Client: A loop leucine of cytochrome c from Gammaproteobacteria nestles among this nanobody's framework side chains. What else holds the two together?

The target is: MNKILTLVLTLFGTVLAPTTAWSKDDPAAGAQLYTVHCTACHGANRAGIPPTFPALTDVAKRLQPAQIKEKISKGGGLMPPFSQLSAQEIDNLASYLAK

The starting nanobody is: QVQLVESGGGLVQAGGSLRLSCAASGRTSSILTMGWFRQAPGKEREFVAVVRVSTGSTDYAHSVKGRFTISRDNAKNTVYLQMNSLKPEDTAVYYCAVVTIRSDGGRGLYWGQGTQVTVSS

The two are predicted to dock like this:
């Protein structure tokens, strides 16, 4: 990692190669997305309005990460799809919900 | 603590338009989200559209995107659903719903009585 960062800098210092070559999951960014898109139905405490809008405090115990991401992207029943969110944004949301 | 009254349903020919209205009364300052849902005979109730009060952001079911528009009049606490290019498969009872913040910090969910939309071919 250290030698890779040095090599990038020596290749012109203008390479805006993301020092975040691994910008996979960012649960802090996920928390921001949750606040914008999810709290109206699921609450800031993720308690929901059961049974209609389920709690999300234990969602990682009930669903695998892929199922959480699919539910966000496609919606279903009473939940809207969030097709405007990028794959990375959905990954960030799912990583937040896993905690 | 919130009452909802839908209006604007009716019979319309395929390709036509209708505008649904939902007037909220009571403790309306607590409303966080307003939306529309629908239930066709023999089917479960499904999401149609939502608008978030604080941001004005909206979301739509895939089957209605580009044809339906949700909007809100903040001064009147009224949400609208403009339905264009209607299809027979849009036939359903349409329900208004709101989510509120309660004094204990929890969320409340309130439904209207529904308004029938029938789209004839």
């Amino acid at each position: 990692m250290n030698k890779i960062l040095t090599l990038v800098l020596t290749l012109f210092g203008t390479v805006l190669a993301p020092t975040t070559a691994w910008s996979k999951d960012d649960p802090a960014a996920g928390a921001q997305l949750y606040t914008v898109h999810c709290t109206a139905c699921h609450g800031a405490n993720r308690a929901g309005i059961p049974p209609t809008f389920p709690a999300l405090t234990d969602v990682a115990k009930r669903l695998q990460p892929a199922q959480i991401k699919e539910k966000i992207s496609k919606g279903g029943g009473l939940m809207p799809p969030f097709s405007q969110l990028s794959a990375q944004e959905i990954d960030n949301l799912a990583s937040y919900l896993a905690k | 603590q919130v009452q909802l009254v839908e209006s604007g349903g009716g019979l319309v020919q395929a390709g036509g338009s209708l505008r649904l209205s939902c007037a909220a009364s009571g403790r309306t300052s607590s409303i966080l989200t307003m939306g529309w849902f629908r239930q066709a005979p023999g089917k479960e109730r499904e999401f149609v559209a939502v608008v978030r009060v604080s941001t004005g952001s909206t979301d739509y079911a895939h089957s209605v995107k580009g044809r339906f528009t949700i909007s809100r009049d903040n001064a009147k606490n009224t949400v609208y659903l403009q339905m264009n290019s209607l299809k027979p498969e849009d036939t359903a009872v349409y329900y208004c719903a709101v989510v509120t913040i309660r004094s204990d910090g929890g969320r409340g969910l309130y439904w209207g009585q529904g308004t029938q939309v029938t789209v004839s071919s």

Consultant: That leucine, target L78, meets binder F37, R45 and F47, while CDR3 gathers around target I49. Numbering is sequential along each chain. All structures and binding effects here are computed estimates that still need experimental testing.

Client: What does R107D do in the binder's CDR3?

Consultant: It is predicted to impair binding. Arginine hydrogen-bonds to the target's T39 backbone and rests against I49. Aspartate's side chain cannot donate that bond, which may matter, but this candidate has no reliable pose.

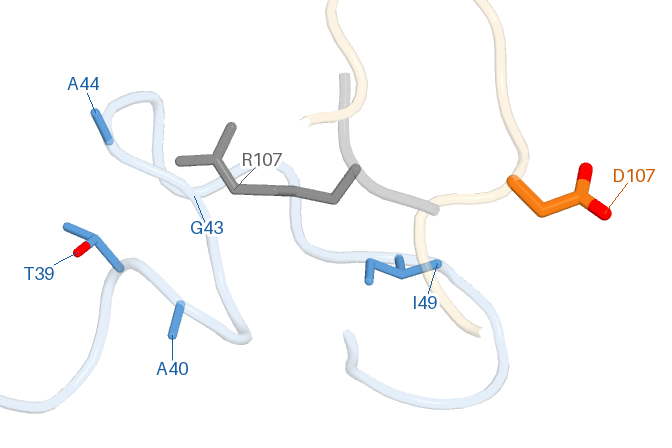
R107D is overlaid on the earlier pose near target T39 and I49, with the old side chain gray, the new orange and the target blue. Dashes in these pictures mark polar contacts in a single prediction; only those that persist from model to model count as bonds in the text.

Client: And R107G?

Consultant: It comes out behind in the prediction. Glycine removes the side chain that reaches target T39 and I49, and the binder's placement becomes uncertain.

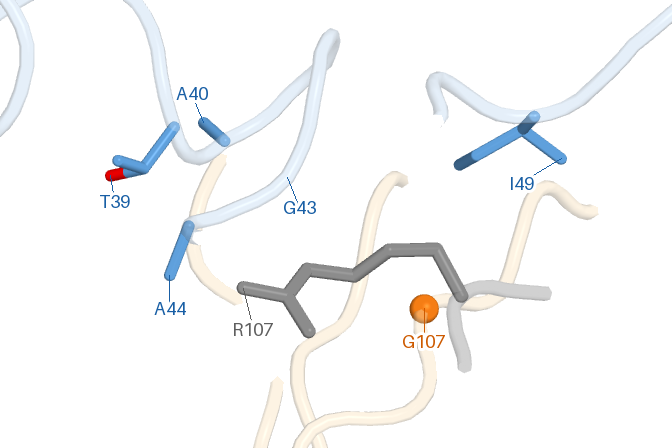
R107G is shown near target T39 and I49.

Client: What about R107S+G108P?

Consultant: The pair is inferior by the score, with no dependable pose. Serine lacks arginine's reach, and proline may constrain the loop where glycine grazes target I49, but their effects cannot be separated.

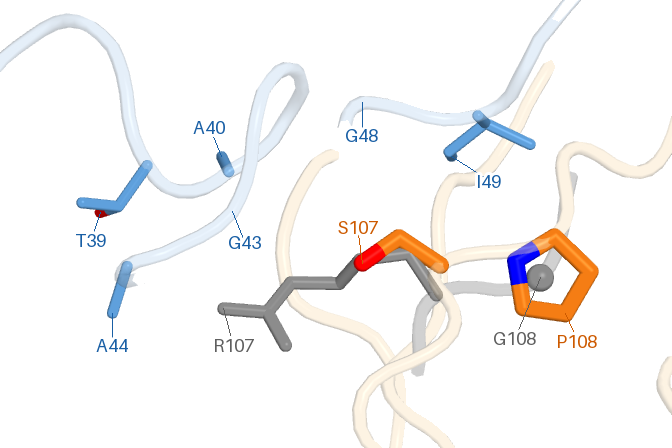
R107S+G108P is overlaid on the earlier pose beside target T39, G48 and I49.

Client: How does D59S fare in CDR2?

Consultant: Predicted binding is about unchanged. Aspartate touches target F82 and hydrogen-bonds to Q84, whereas serine bonds to the P81 backbone, apparently an even trade.

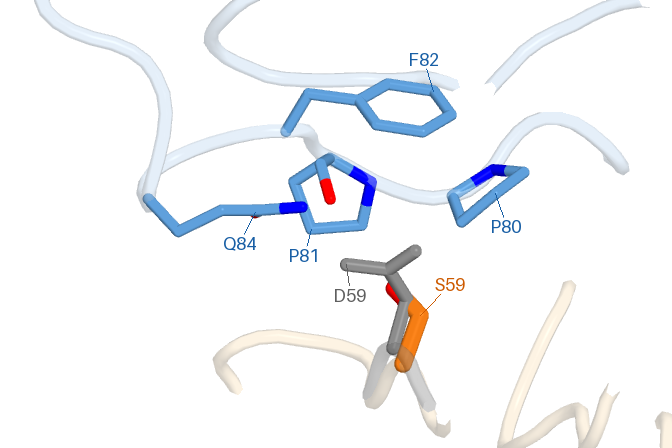
D59S appears beside target P81, F82 and Q84.

Client: Back in CDR3, what about R107H?

Consultant: It is roughly level by the score. Histidine loses the bond to target T39 but keeps I49 and adds G43, so packing may compensate.

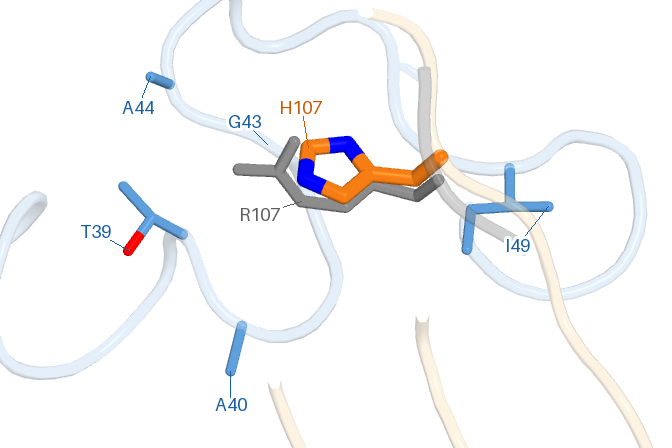
R107H is shown with target T39, G43 and I49.

Client: And R107K?

Consultant: That is a poorer predicted binder, with no trustworthy pose. Lysine is also positive, so charge alone seems not to explain arginine's fit against target T39 and I49.

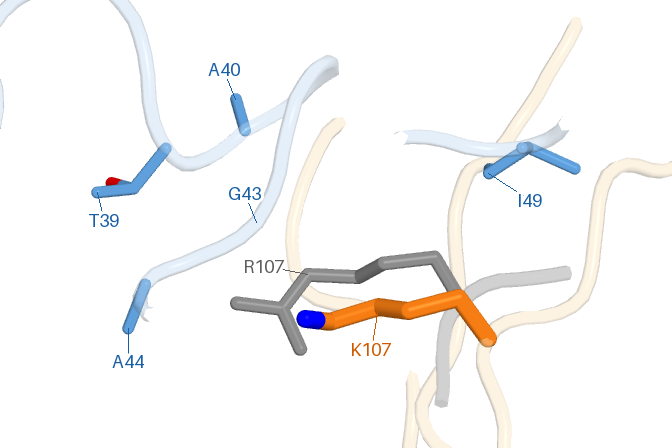
R107K appears near target T39 and I49.

Client: What happens with R52S in CDR2?

Consultant: The modelled interface deteriorates. Arginine hydrogen-bonds to the backbone of H37 in a target helix. Serine is probably too short to substitute, though its placement is unresolved.

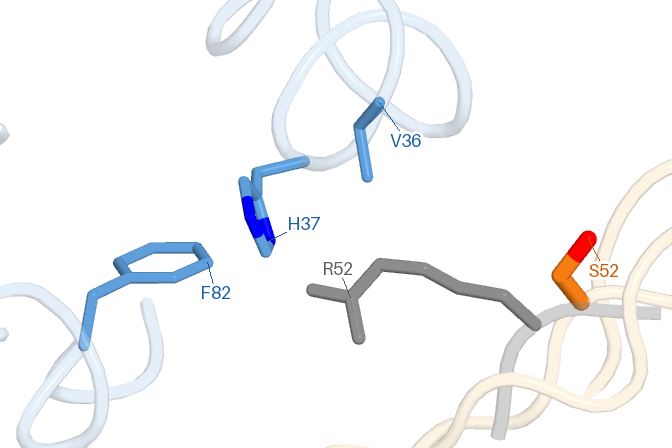
R52S is shown near target V36 and H37.

Client: How about D59E+L109W?

Consultant: It comes out behind in the prediction, leaving the start as the running best. Both side chains grow, one by target F82 and Q84, the other by I49, T52 and F53. Crowding is plausible, but no reliable pose shows it.

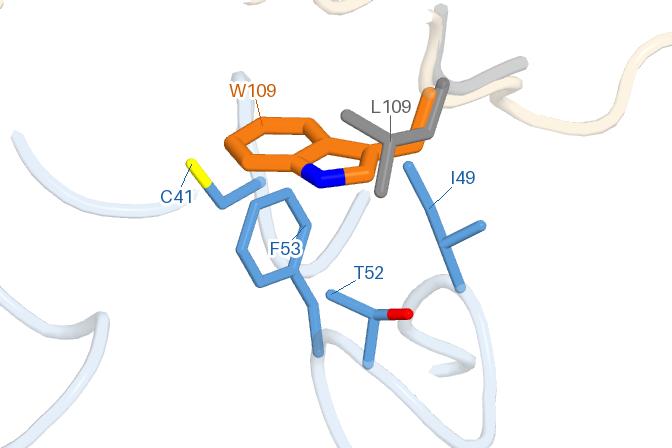
L109W is overlaid on the earlier pose among target I49, T52 and F53.

Client: And D59N+G108S?

Consultant: This pair is superior by the score and becomes the running best. Asparagine keeps target F82, adds P80 and exchanges the Q84 hydrogen bond for one to the P81 backbone. Serine, like glycine, only grazes target I49, while binder R107 gains contact with target G43. Neither mutation earns the credit alone.

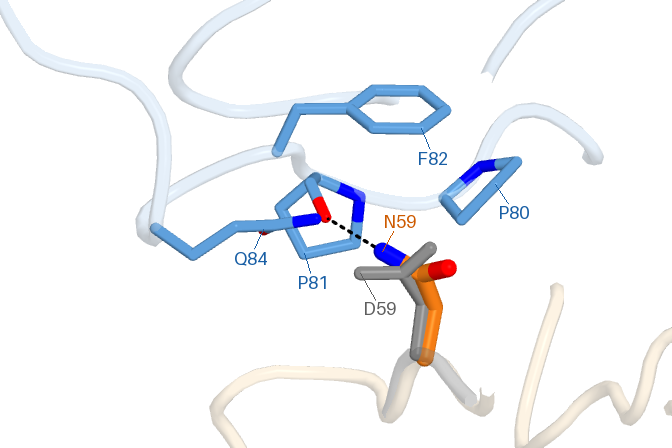
D59N appears with target P80, P81, F82 and Q84.

Client: On that background, what does R107L do?

Consultant: It is predicted to improve binding and is carried forward. Leucine gives up the bond to target T39, keeps G43 and I49, and adds C41. This largely nonpolar patch seems to reward hydrophobic packing.

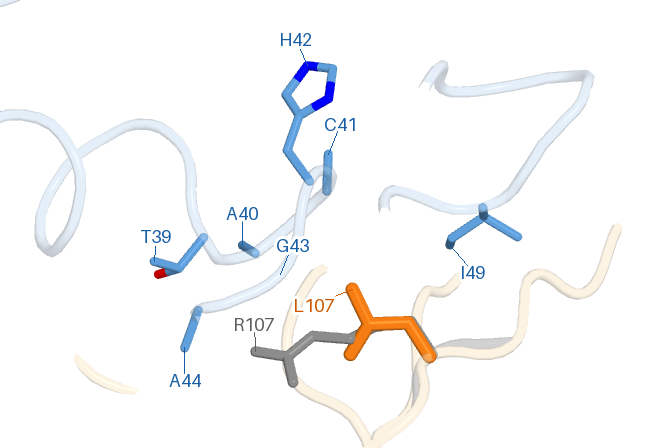
R107L is shown with target C41, G43 and I49.

Client: What about nearby L109A?

Consultant: It is a poorer predicted binder. Alanine retains target I49 but loses T52 and F53. Binder W111 picks up target T52, apparently without replacing leucine's hydrophobic coverage.

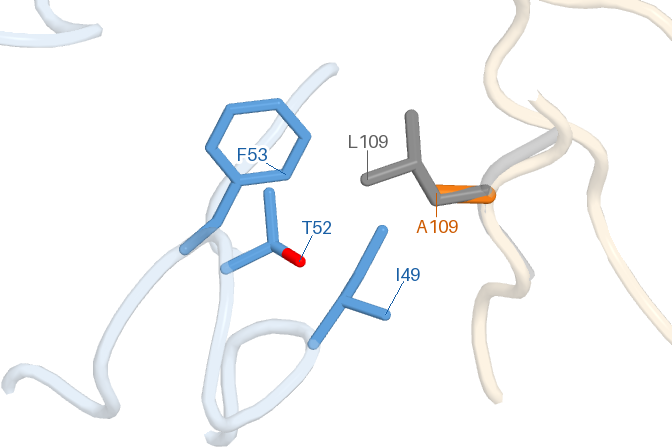
L109A appears beside target I49, T52 and F53.

Client: And L107H+S108G?

Consultant: The modelled interface deteriorates sharply, and no dependable pose emerges. Losing leucine's fit against target C41, G43 and I49 may contribute. Serine only brushes I49, but glycine could loosen the binder's loop, so either mutation might matter.

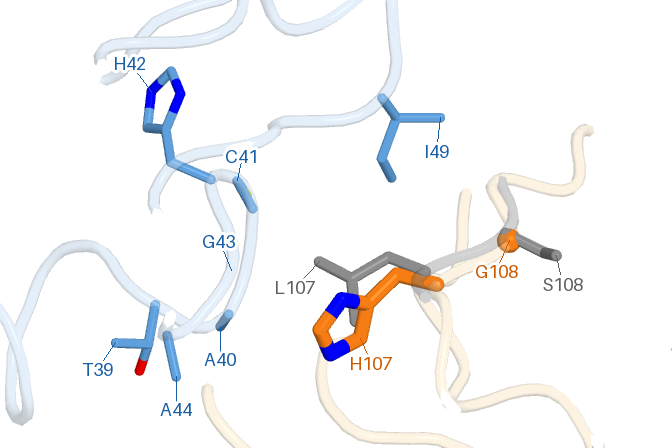
L107H+S108G is overlaid on the earlier pose near target C41, G43 and I49.

Client: How does L32I fare in CDR1?

Consultant: It comes out ahead in the prediction and joins the running best. Leucine has no consistent contact, whereas isoleucine rests on target A40. Binder T33 and R52 also gain packing there, and T33 hydrogen-bonds to that alanine's backbone. Branching nearer the main chain may help seat these neighbours.

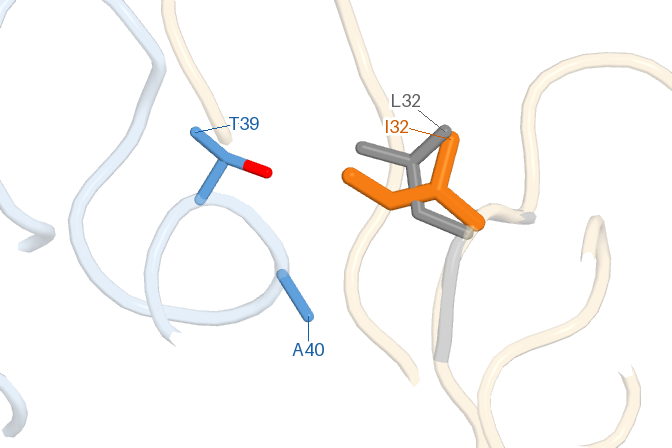
L32I is shown beside target T39 and A40.

Client: What about L109W by itself?

Consultant: It is far inferior by the score. Tryptophan is probably too bulky for leucine's place against target I49, T52 and F53, although there is no reliable pose to confirm that.

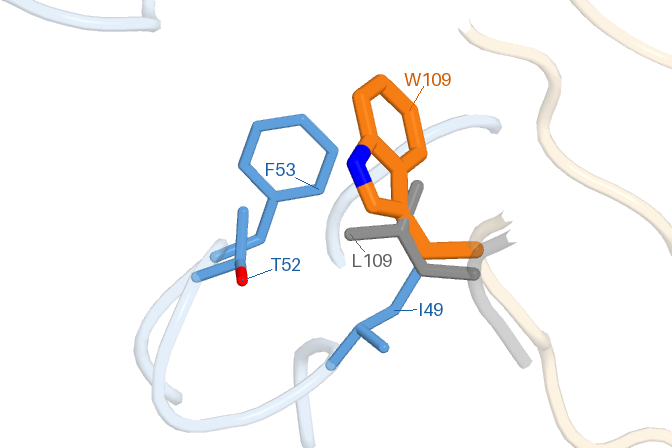
L109W appears with target I49, T52 and F53.

Client: And R52I+N59K in CDR2?

Consultant: Together they are predicted to impair binding. Isoleucine loses the bond to target H37 and scarcely reaches A40. Lysine keeps target F82 but loses P80 and the P81 bond. Either set of losses could be responsible.

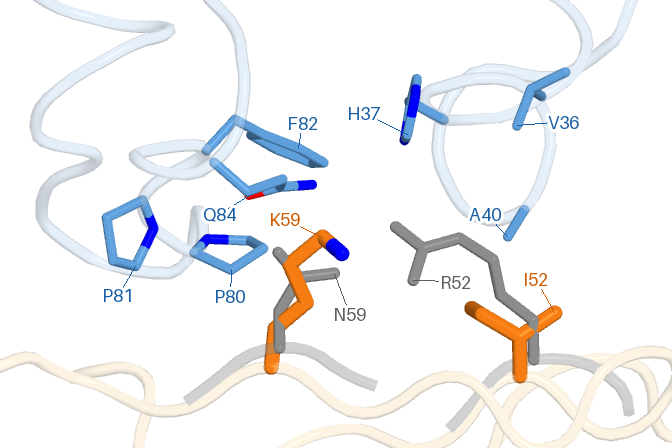
R52I+N59K is shown with target H37, A40, P81 and F82.

Client: What does N59G+S108R do?

Consultant: It comes out far behind in the prediction. Glycine gives up target P80, P81 and F82, while arginine, like serine, merely skims I49. Binder R52 gains a bond to the target's V36 backbone, evidently not enough. The lost contacts are a plausible cause, but S108R may contribute.

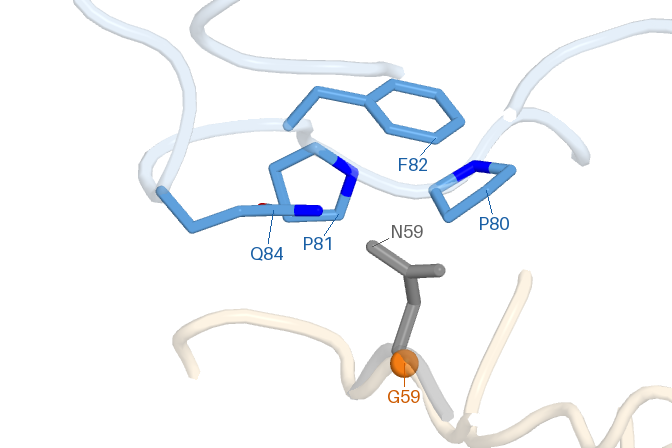
N59G appears near target P80, P81 and F82.

Client: How about N59D?

Consultant: The modelled interface improves, making this the running best. Aspartate keeps target P80 and trades F82 and the P81 bond for a hydrogen bond to Q84, whose amide suits a carboxylate. Binder F37 also gains target F53. The earlier paired gain may therefore owe something to G108S, or the preference may depend on background.

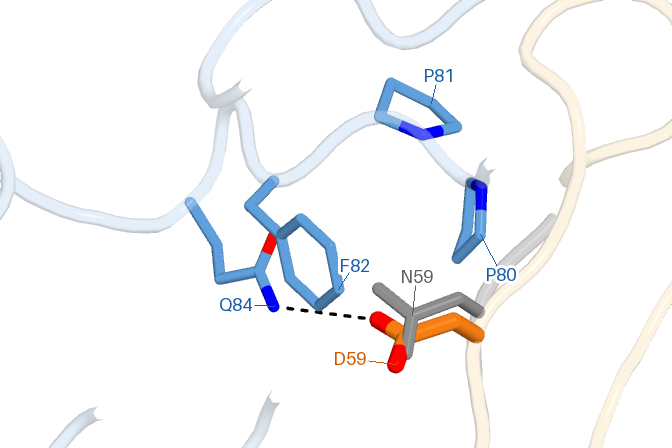
N59D is shown with target P80 and Q84.

Client: And L107I?

Consultant: It is a much poorer predicted binder. Isoleucine keeps target C41, G43 and I49 and even adds H42, but binder F37 loses target F53, and binder V99 loses target I49. Its different branching may shift the binder at those contacts' expense.

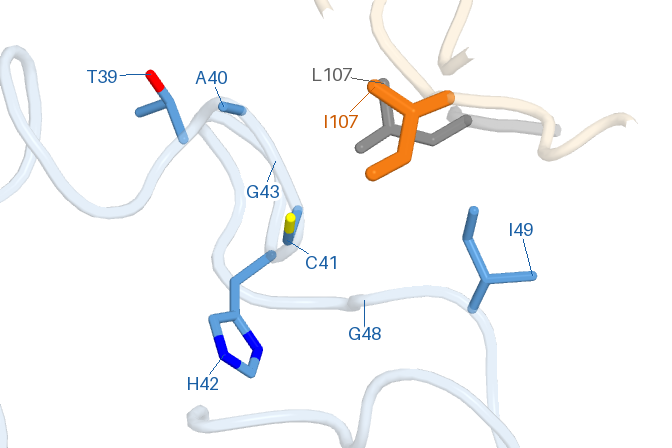
L107I appears with target C41, H42, G43 and I49.

Client: Which design is best overall?

Consultant: The one carrying L32I+R107L+G108S, with D59 restored. It is far superior to the start by the score, and its interface is confidently predicted.

Its sequence is: QVQLVESGGGLVQAGGSLRLSCAASGRTSSIITMGWFRQAPGKEREFVAVVRVSTGSTDYAHSVKGRFTISRDNAKNTVYLQMNSLKPEDTAVYYCAVVTIRSDGGLSLYWGQGTQVTVSS

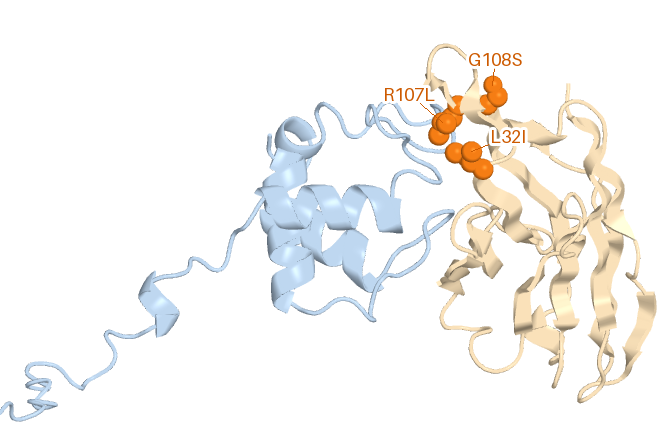
The final complex shows the target in pale blue and the binder in pale orange, with side chains that differ from the start as orange spheres.

Client: What does this target want from a binder?

Consultant: The predictions favor well-fitted hydrophobic side chains around target I49: leucine at binder 107, reaching target C41 and G43, and leucine at binder 109, reaching target T52 and F53, supported by binder V99. Around target A40 they favor binder I32 alongside T33.

Polar contacts come from binder R52, long enough to bond to the target's V36 and H37 backbone, and binder D59, paired with target Q84. Binder S108 is retained, though its own contribution is unresolved. Framework F37, R45 and F47 cover target L78, with F47 also bonding backbone to backbone with target G77, but no candidate tests them.

The predictions argue against shortening binder R52, putting alanine or tryptophan at 109, or putting aspartate, glycine, lysine or isoleucine at 107. Shape appears to matter as much as hydrophobicity, since the same leucine-to-isoleucine mutation is predicted to help at 32 and to harm greatly at 107.